# Side-chain swaps in a minibinder for a PRC-barrel protein

The target is a PRC-barrel domain-containing protein from Erythrobacteraceae.

Target sequence: MTDTHDRFDELEDLGHWQLVNHEQDIRGFPVMDQTGKSYGTIKDLLVDKTKEHVAAVRLDDGRMVAASNLEIRNREVIYHNDGAASRMDYARVRRPD

Starting binder: NLLEEEGLSPEERERRNLRAVRLAIRWIKRLKRAKKKGNERKIKRALGIIFILMEEMTPASRRFIFRLMKRMGVGEFLPYLVFPPNQ

Nothing here was measured: all structures and effects on binding are a model's predictions.

1. The first mutant is K44E+F83M. The binder's K44 hydrogen-bonds to target R58 through a backbone atom, while F83, in the tail loop, lies against target Y39, L59, R63, V65 and Y79. The modelled interaction gets weaker, and the starting design remains the running best. The mutant cannot be placed reliably on the target. Reversing a charge or removing an aromatic ring could each be responsible.

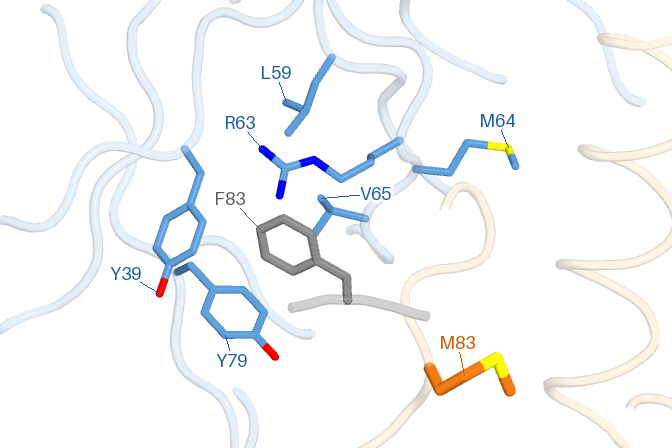
F83M laid onto the earlier pose near target Y39, L59, V65 and Y79, with the old side chain gray, the new one orange and target residues blue. Each close-up shows one of several predicted models, with close polar atoms joined by dashes; the discussion ignores those that don't recur across predictions.

2. F51A trims a ring on the binder's third helix that rests on target A56, M64, V65 and A66. The modelled interface deteriorates sharply, leaving no trustworthy pose. Alanine's methyl group probably cannot cover this hydrophobic stretch of strand, which suggests that F51 is an anchor.

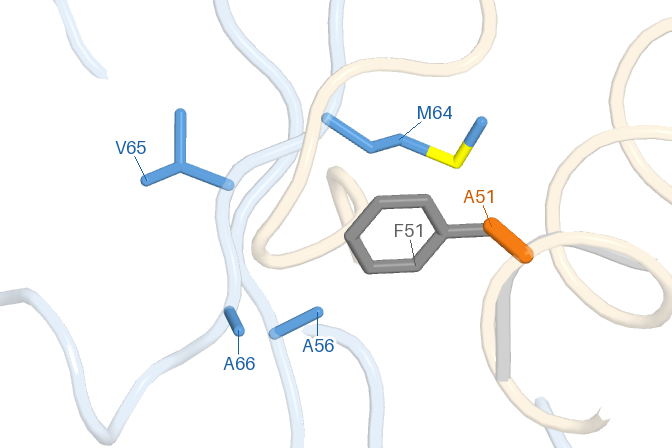
F51A laid onto the earlier pose, with target A56, M64, V65 and A66.

3. In I52M+F77Y, the old isoleucine touches target F8 and A55, and F77 has no lasting contact with the target. The modelled interaction gets much stronger, making this the running best. M52 keeps both partners and also reaches target L46, while Y77 stays out of contact. A longer, flexible side chain plausibly fills this greasy patch better, although the tyrosine may contribute indirectly.

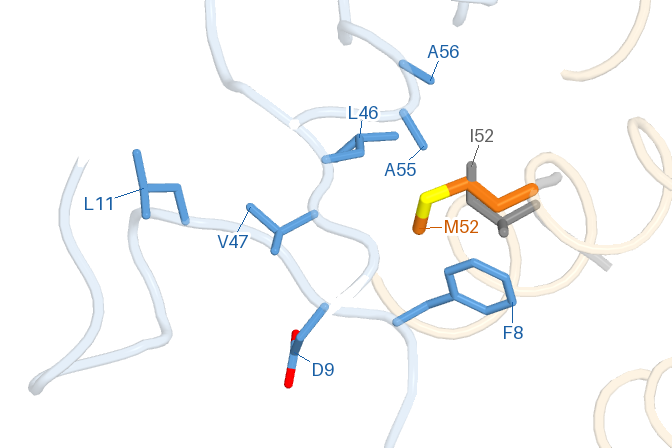
I52M among target F8, L46, A55 and A56.

4. Next comes M52S+P79Q. The binder's M52 sits against target F8, L46 and A55, and P79 only grazes R63. A large deterioration of the modelled interface follows, and no convincing pose emerges. Small, polar serine would leave the hydrophobic patch unfilled, but replacing proline could also alter the backbone leading into the binder's tail.

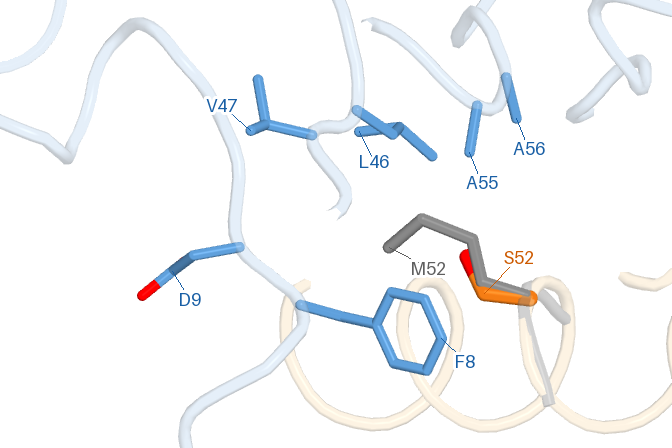
M52S laid onto the earlier pose beside target F8, L46 and A55.

5. Y80D replaces a tyrosine on the binder's fifth helix that leans on target G62 and shares a backbone-to-backbone hydrogen bond with M64. The modelled interaction becomes far weaker, and the binder's placement is uncertain. Aspartate has the same backbone groups, so the likelier trouble is trading a broad ring for a short, charged group that is costly to bury.

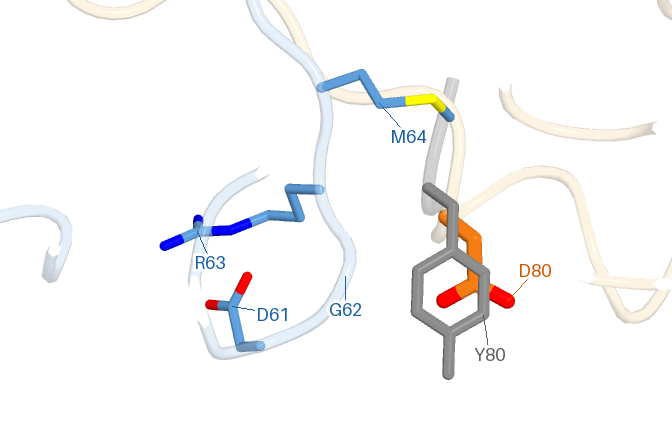
Y80D laid onto the earlier pose near target D61, G62, R63 and M64.

6. I49N puts a polar amide in place of a third-helix isoleucine that touches target F8. The modelled interface improves, and the mutant becomes the running best. N49 still lies against F8 and now hydrogen-bonds to its backbone, while the binder's W27 and R30 pick up contacts with target D6. The amide seems to satisfy a backbone group that a hydrocarbon cannot, perhaps steadying the neighbouring target loop.

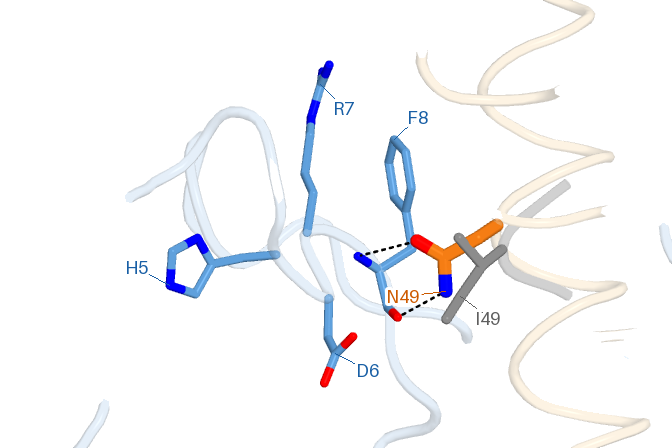
I49N with target H5, D6, R7 and F8.

7. L23K+R26N changes the binder's second helix, where L23 contacts target D3 and R26 brushes T4. The modelled interaction is about as strong as before, so the running best stands. Neither new residue holds on to the target, and contacts elsewhere are both gained and lost. The original touches near the target's N-terminus apparently count for little.

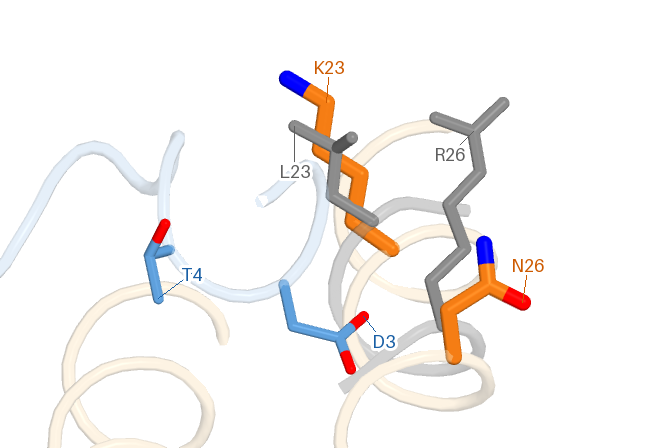
L23K+R26N near target D3 and T4.

8. K42R+K44R exchanges two lysines for arginines on the third helix. K42 has no persistent target partner, and K44 lies along target R58, with a backbone hydrogen bond to it. The modelled interaction gets stronger, and both swaps join the running best. R44 retains those contacts and adds salt bridges to target E10 and D13; the binder's R41 also gains one to D9. Arginine's reach and broad charged tip likely suit this acidic cluster, despite the positive R58 nearby. R42 finds no partner, though its share is not tested separately.

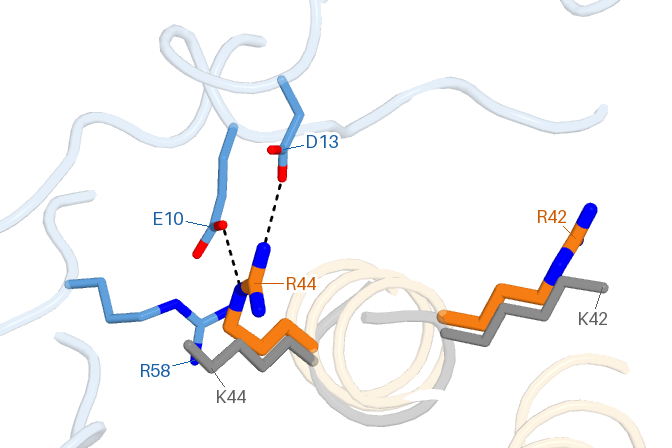
K42R+K44R with target E10, D13 and R58.

9. With N1S+L47A, the binder swaps a first residue that does not engage the target and a leucine that just skims target M64. The modelled interface deteriorates. A47 still skims M64, S1 has no partner, and some contacts around the binder's tail rearrange. These changes do not clearly explain the result; leucine may help support the binder's own fold.

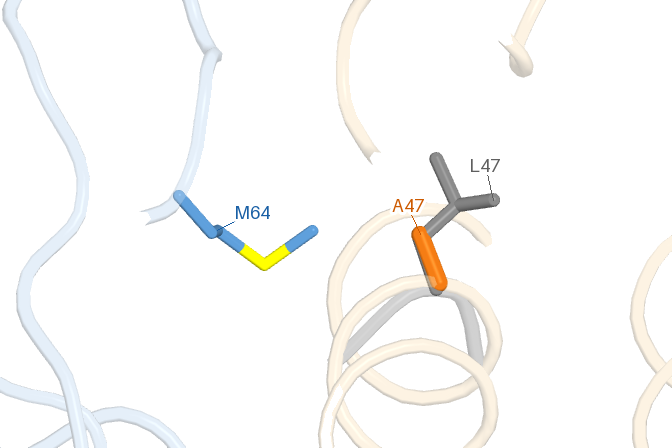
L47A beside target M64.

10. L18R+L53A alters two binder leucines, neither in sustained contact with the target in the running best. The modelled interface holds roughly level, and the swaps are not kept. R18 and A53 do not engage the target either, while one backbone hydrogen bond appears elsewhere and another disappears. Both positions seem tolerant in this setting.

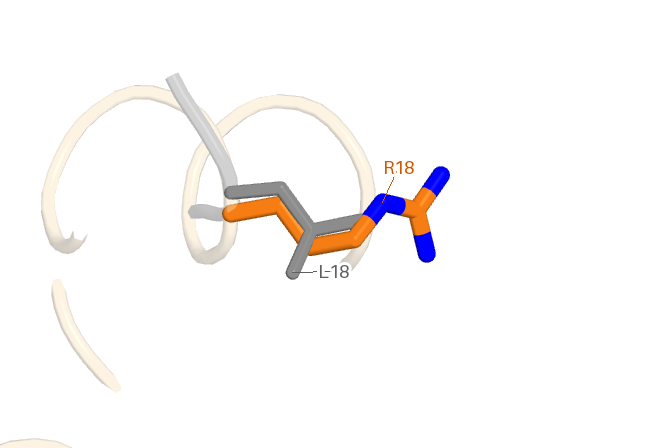
L18R, with no target residue close enough to draw.

11. N1S+G48R pairs the same N-terminal swap with an arginine in place of a third-helix glycine that lightly touches target L46, R58 and M64. The modelled interaction gets much weaker. R48 forms salt bridges with target D9 and E10 and a hydrogen bond to the F8 backbone, and S1 grazes K51. However, the binder's R41 loses D9 and D13, and R44 loses its hydrogen bond to R58. The new arginine may be displacing established partners.

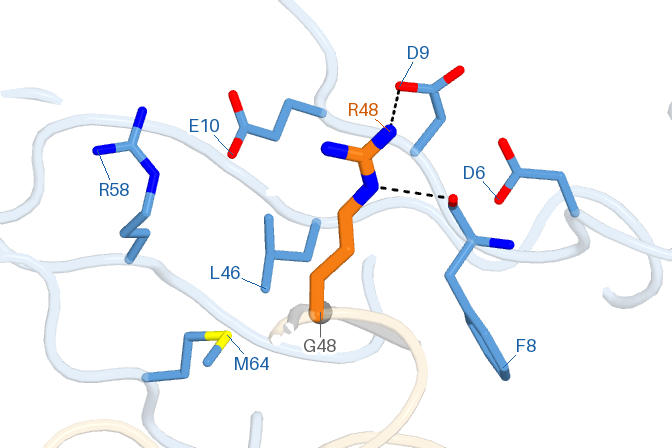
G48R among target F8, D9, E10, L46, R58 and M64.

12. F64Y adds a hydroxyl to a ring on the binder's fourth helix that has no regular target contact. The modelled interaction is essentially unchanged, and the running best stays. Y64 also remains clear of the target, so the hydroxyl presumably has nothing to offer the interface.

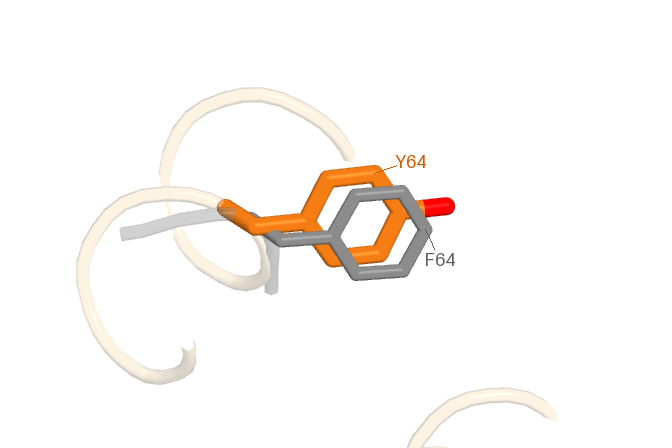
F64Y, with no target residue near enough to show.

13. G48R now appears alone, again replacing the glycine that skims target L46, R58 and M64. The modelled interface deteriorates severely, so this swap needs no help from N1S to do harm. R48 again bonds to target F8, D9 and E10, while the binder's R41 gives up D9 and D13 and R26 releases H5. Glycine probably lets the helix sit close to the target, whereas arginine crowds the site and competes for acids already in use.

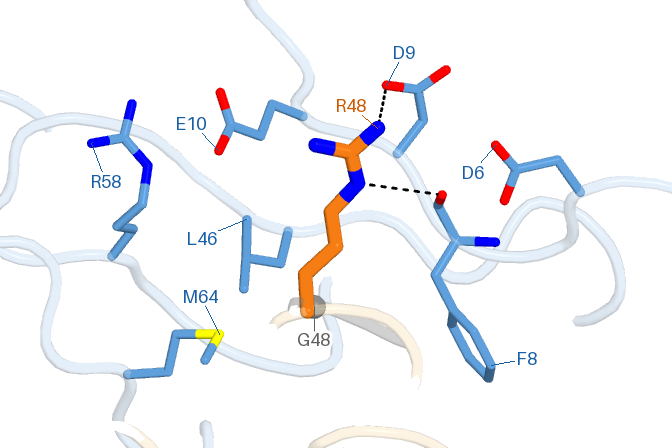
G48R with target F8, D9, E10, L46 and R58.

14. N49I restores the original isoleucine where the binder's asparagine touches target F8 and hydrogen-bonds to its backbone. The modelled interaction gets weaker. I49 keeps the packing but cannot make the bond, and although L53 now touches F8, the R26 and R41 contacts with target H5, D9 and D13 fall away. Together with mutant 6, this supports the idea that the amide helps align this side of the interface.

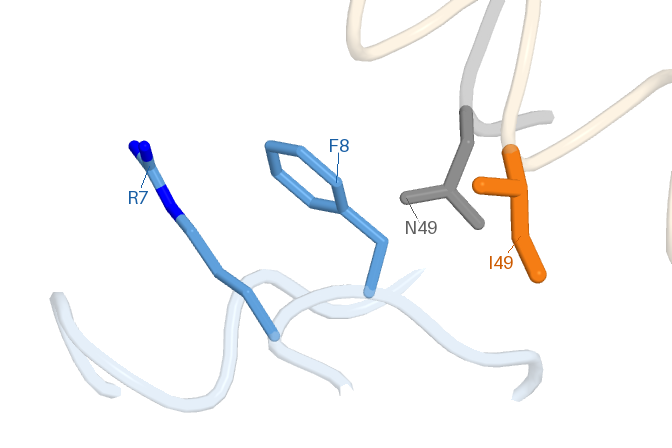
N49I beside target R7 and F8.

15. F83L changes the tail phenylalanine nestled among target Y39, L59, R63, V65 and Y79. The result is a weaker modelled interaction. L83 keeps most of these neighbours but misses L59, and the binder's P84 and P85 lose touch with target Y79 and Y39, respectively. Leucine is hydrophobic too, so the ring's reach and flat shape are likely what seat the tail.

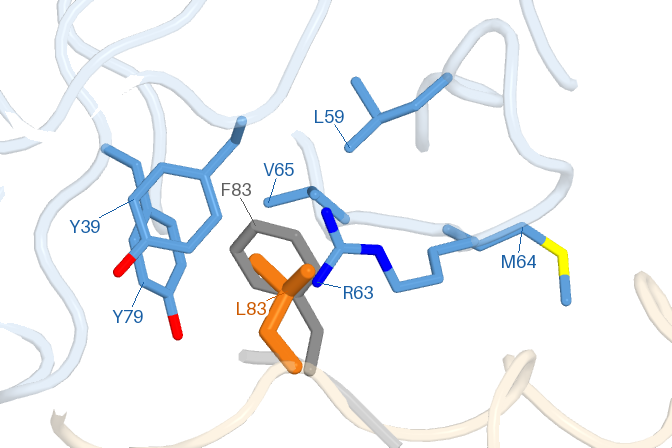
F83L among target Y39, L59, R63, V65 and Y79.

16. F51W enlarges the binder ring that, in the running best, covers target M64, V65 and A66. The modelled interface deteriorates by a wide margin. W51 keeps those contacts and adds A56, yet the binder loses its links from R26 to H5, R41 to D9 and P79 to R63. The bigger ring may nudge the binder out of register. With alanine also faring badly, this site appears selective for size.

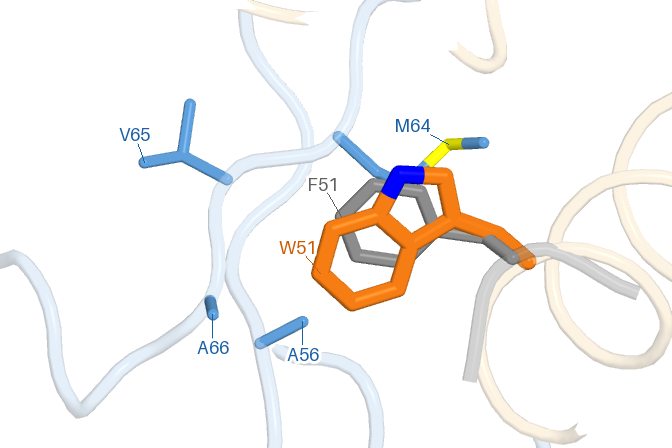
F51W against target A56, M64, V65 and A66.

17. G48R+L53A combines arginine at the glycine bordering target L46, R58 and M64 with the trimming of a leucine that has no stable target partner. Compared with the running best, the modelled interaction gets weaker. R48 again engages target F8, D9 and E10, and R41 again loses D9 and D13. The drop is smaller than with G48R alone, but A53 does not engage the target, and the contacts offer no clear reason.

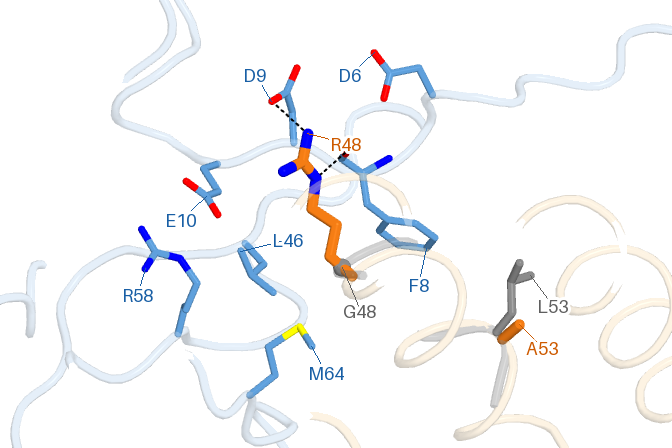
G48R+L53A, with target F8, D9, E10 and L46.

18. G48R+F83L swaps both the glycine near target L46, R58 and M64 and the ring lying against Y39, L59, R63, V65 and Y79. The modelled interface deteriorates greatly, and the pose shifts. R48 bridges to D9 and E10, L83 misses L59, R41 loses D9 and D13, and R44 loses D13. Each swap was unfavourable alone, and together they seem to disturb both the charged cluster and the tail.

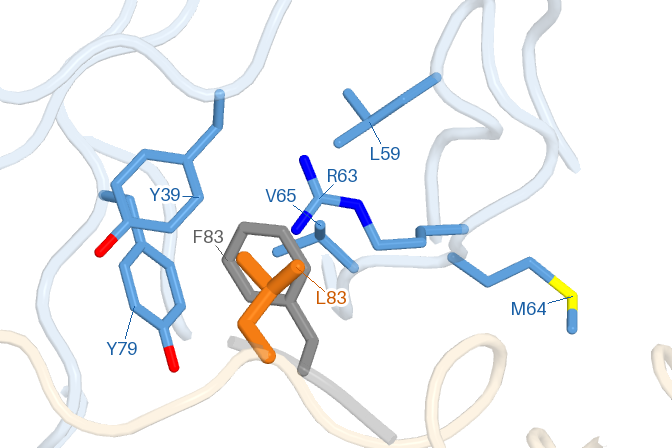
F83L with target Y39, L59, R63, V65 and Y79.

The best design overall is mutant 8, which carries K42R+K44R+I49N+I52M+F77Y. Its modelled interaction is much stronger than the starting design's, and its interface is predicted with confidence.

Final binder: NLLEEEGLSPEERERRNLRAVRLAIRWIKRLKRAKKKGNERRIRRALGNIFMLMEEMTPASRRFIFRLMKRMGVGEYLPYLVFPPNQ

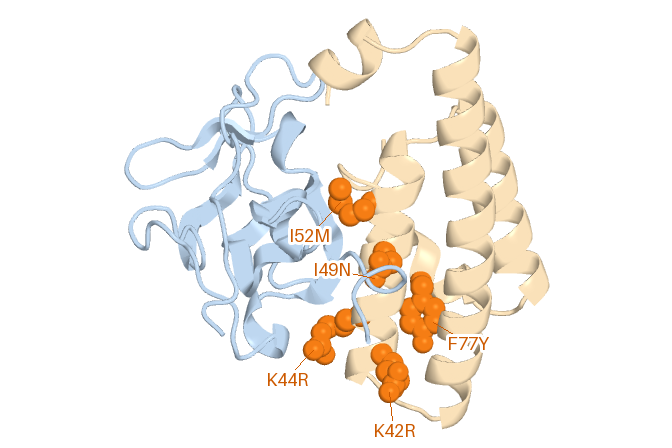
The final complex, with the target pale blue, the binder pale orange and side chains that differ from the start as orange spheres.

The predictions favor a binder with well-fitted hydrophobic side chains against this target's strands. Phenylalanine at binder position 51 covers target M64, V65 and A66, and both alanine and tryptophan do far worse. Position 52 appears to suit a long, flexible residue such as methionine, reaching F8, L46 and A55, though it was only changed alongside other swaps. Tyrosine at 80 is preferred to aspartate against G62, and phenylalanine at 83 to leucine among Y39, L59, R63, V65 and Y79.

On the polar side, the predictions favor asparagine at 49, bonding to the backbone of target F8. The best design also meets the acidic D6, D9, E10 and D13 with arginines at 41, 44 and 45, of which only position 44 was varied. Glycine is best left at 48, since every mutant with arginine there fares worse despite its new salt bridges. The things to avoid are shrinking the hydrophobic anchors, oversizing the ring at 51, and adding a charge that takes partners from its neighbours.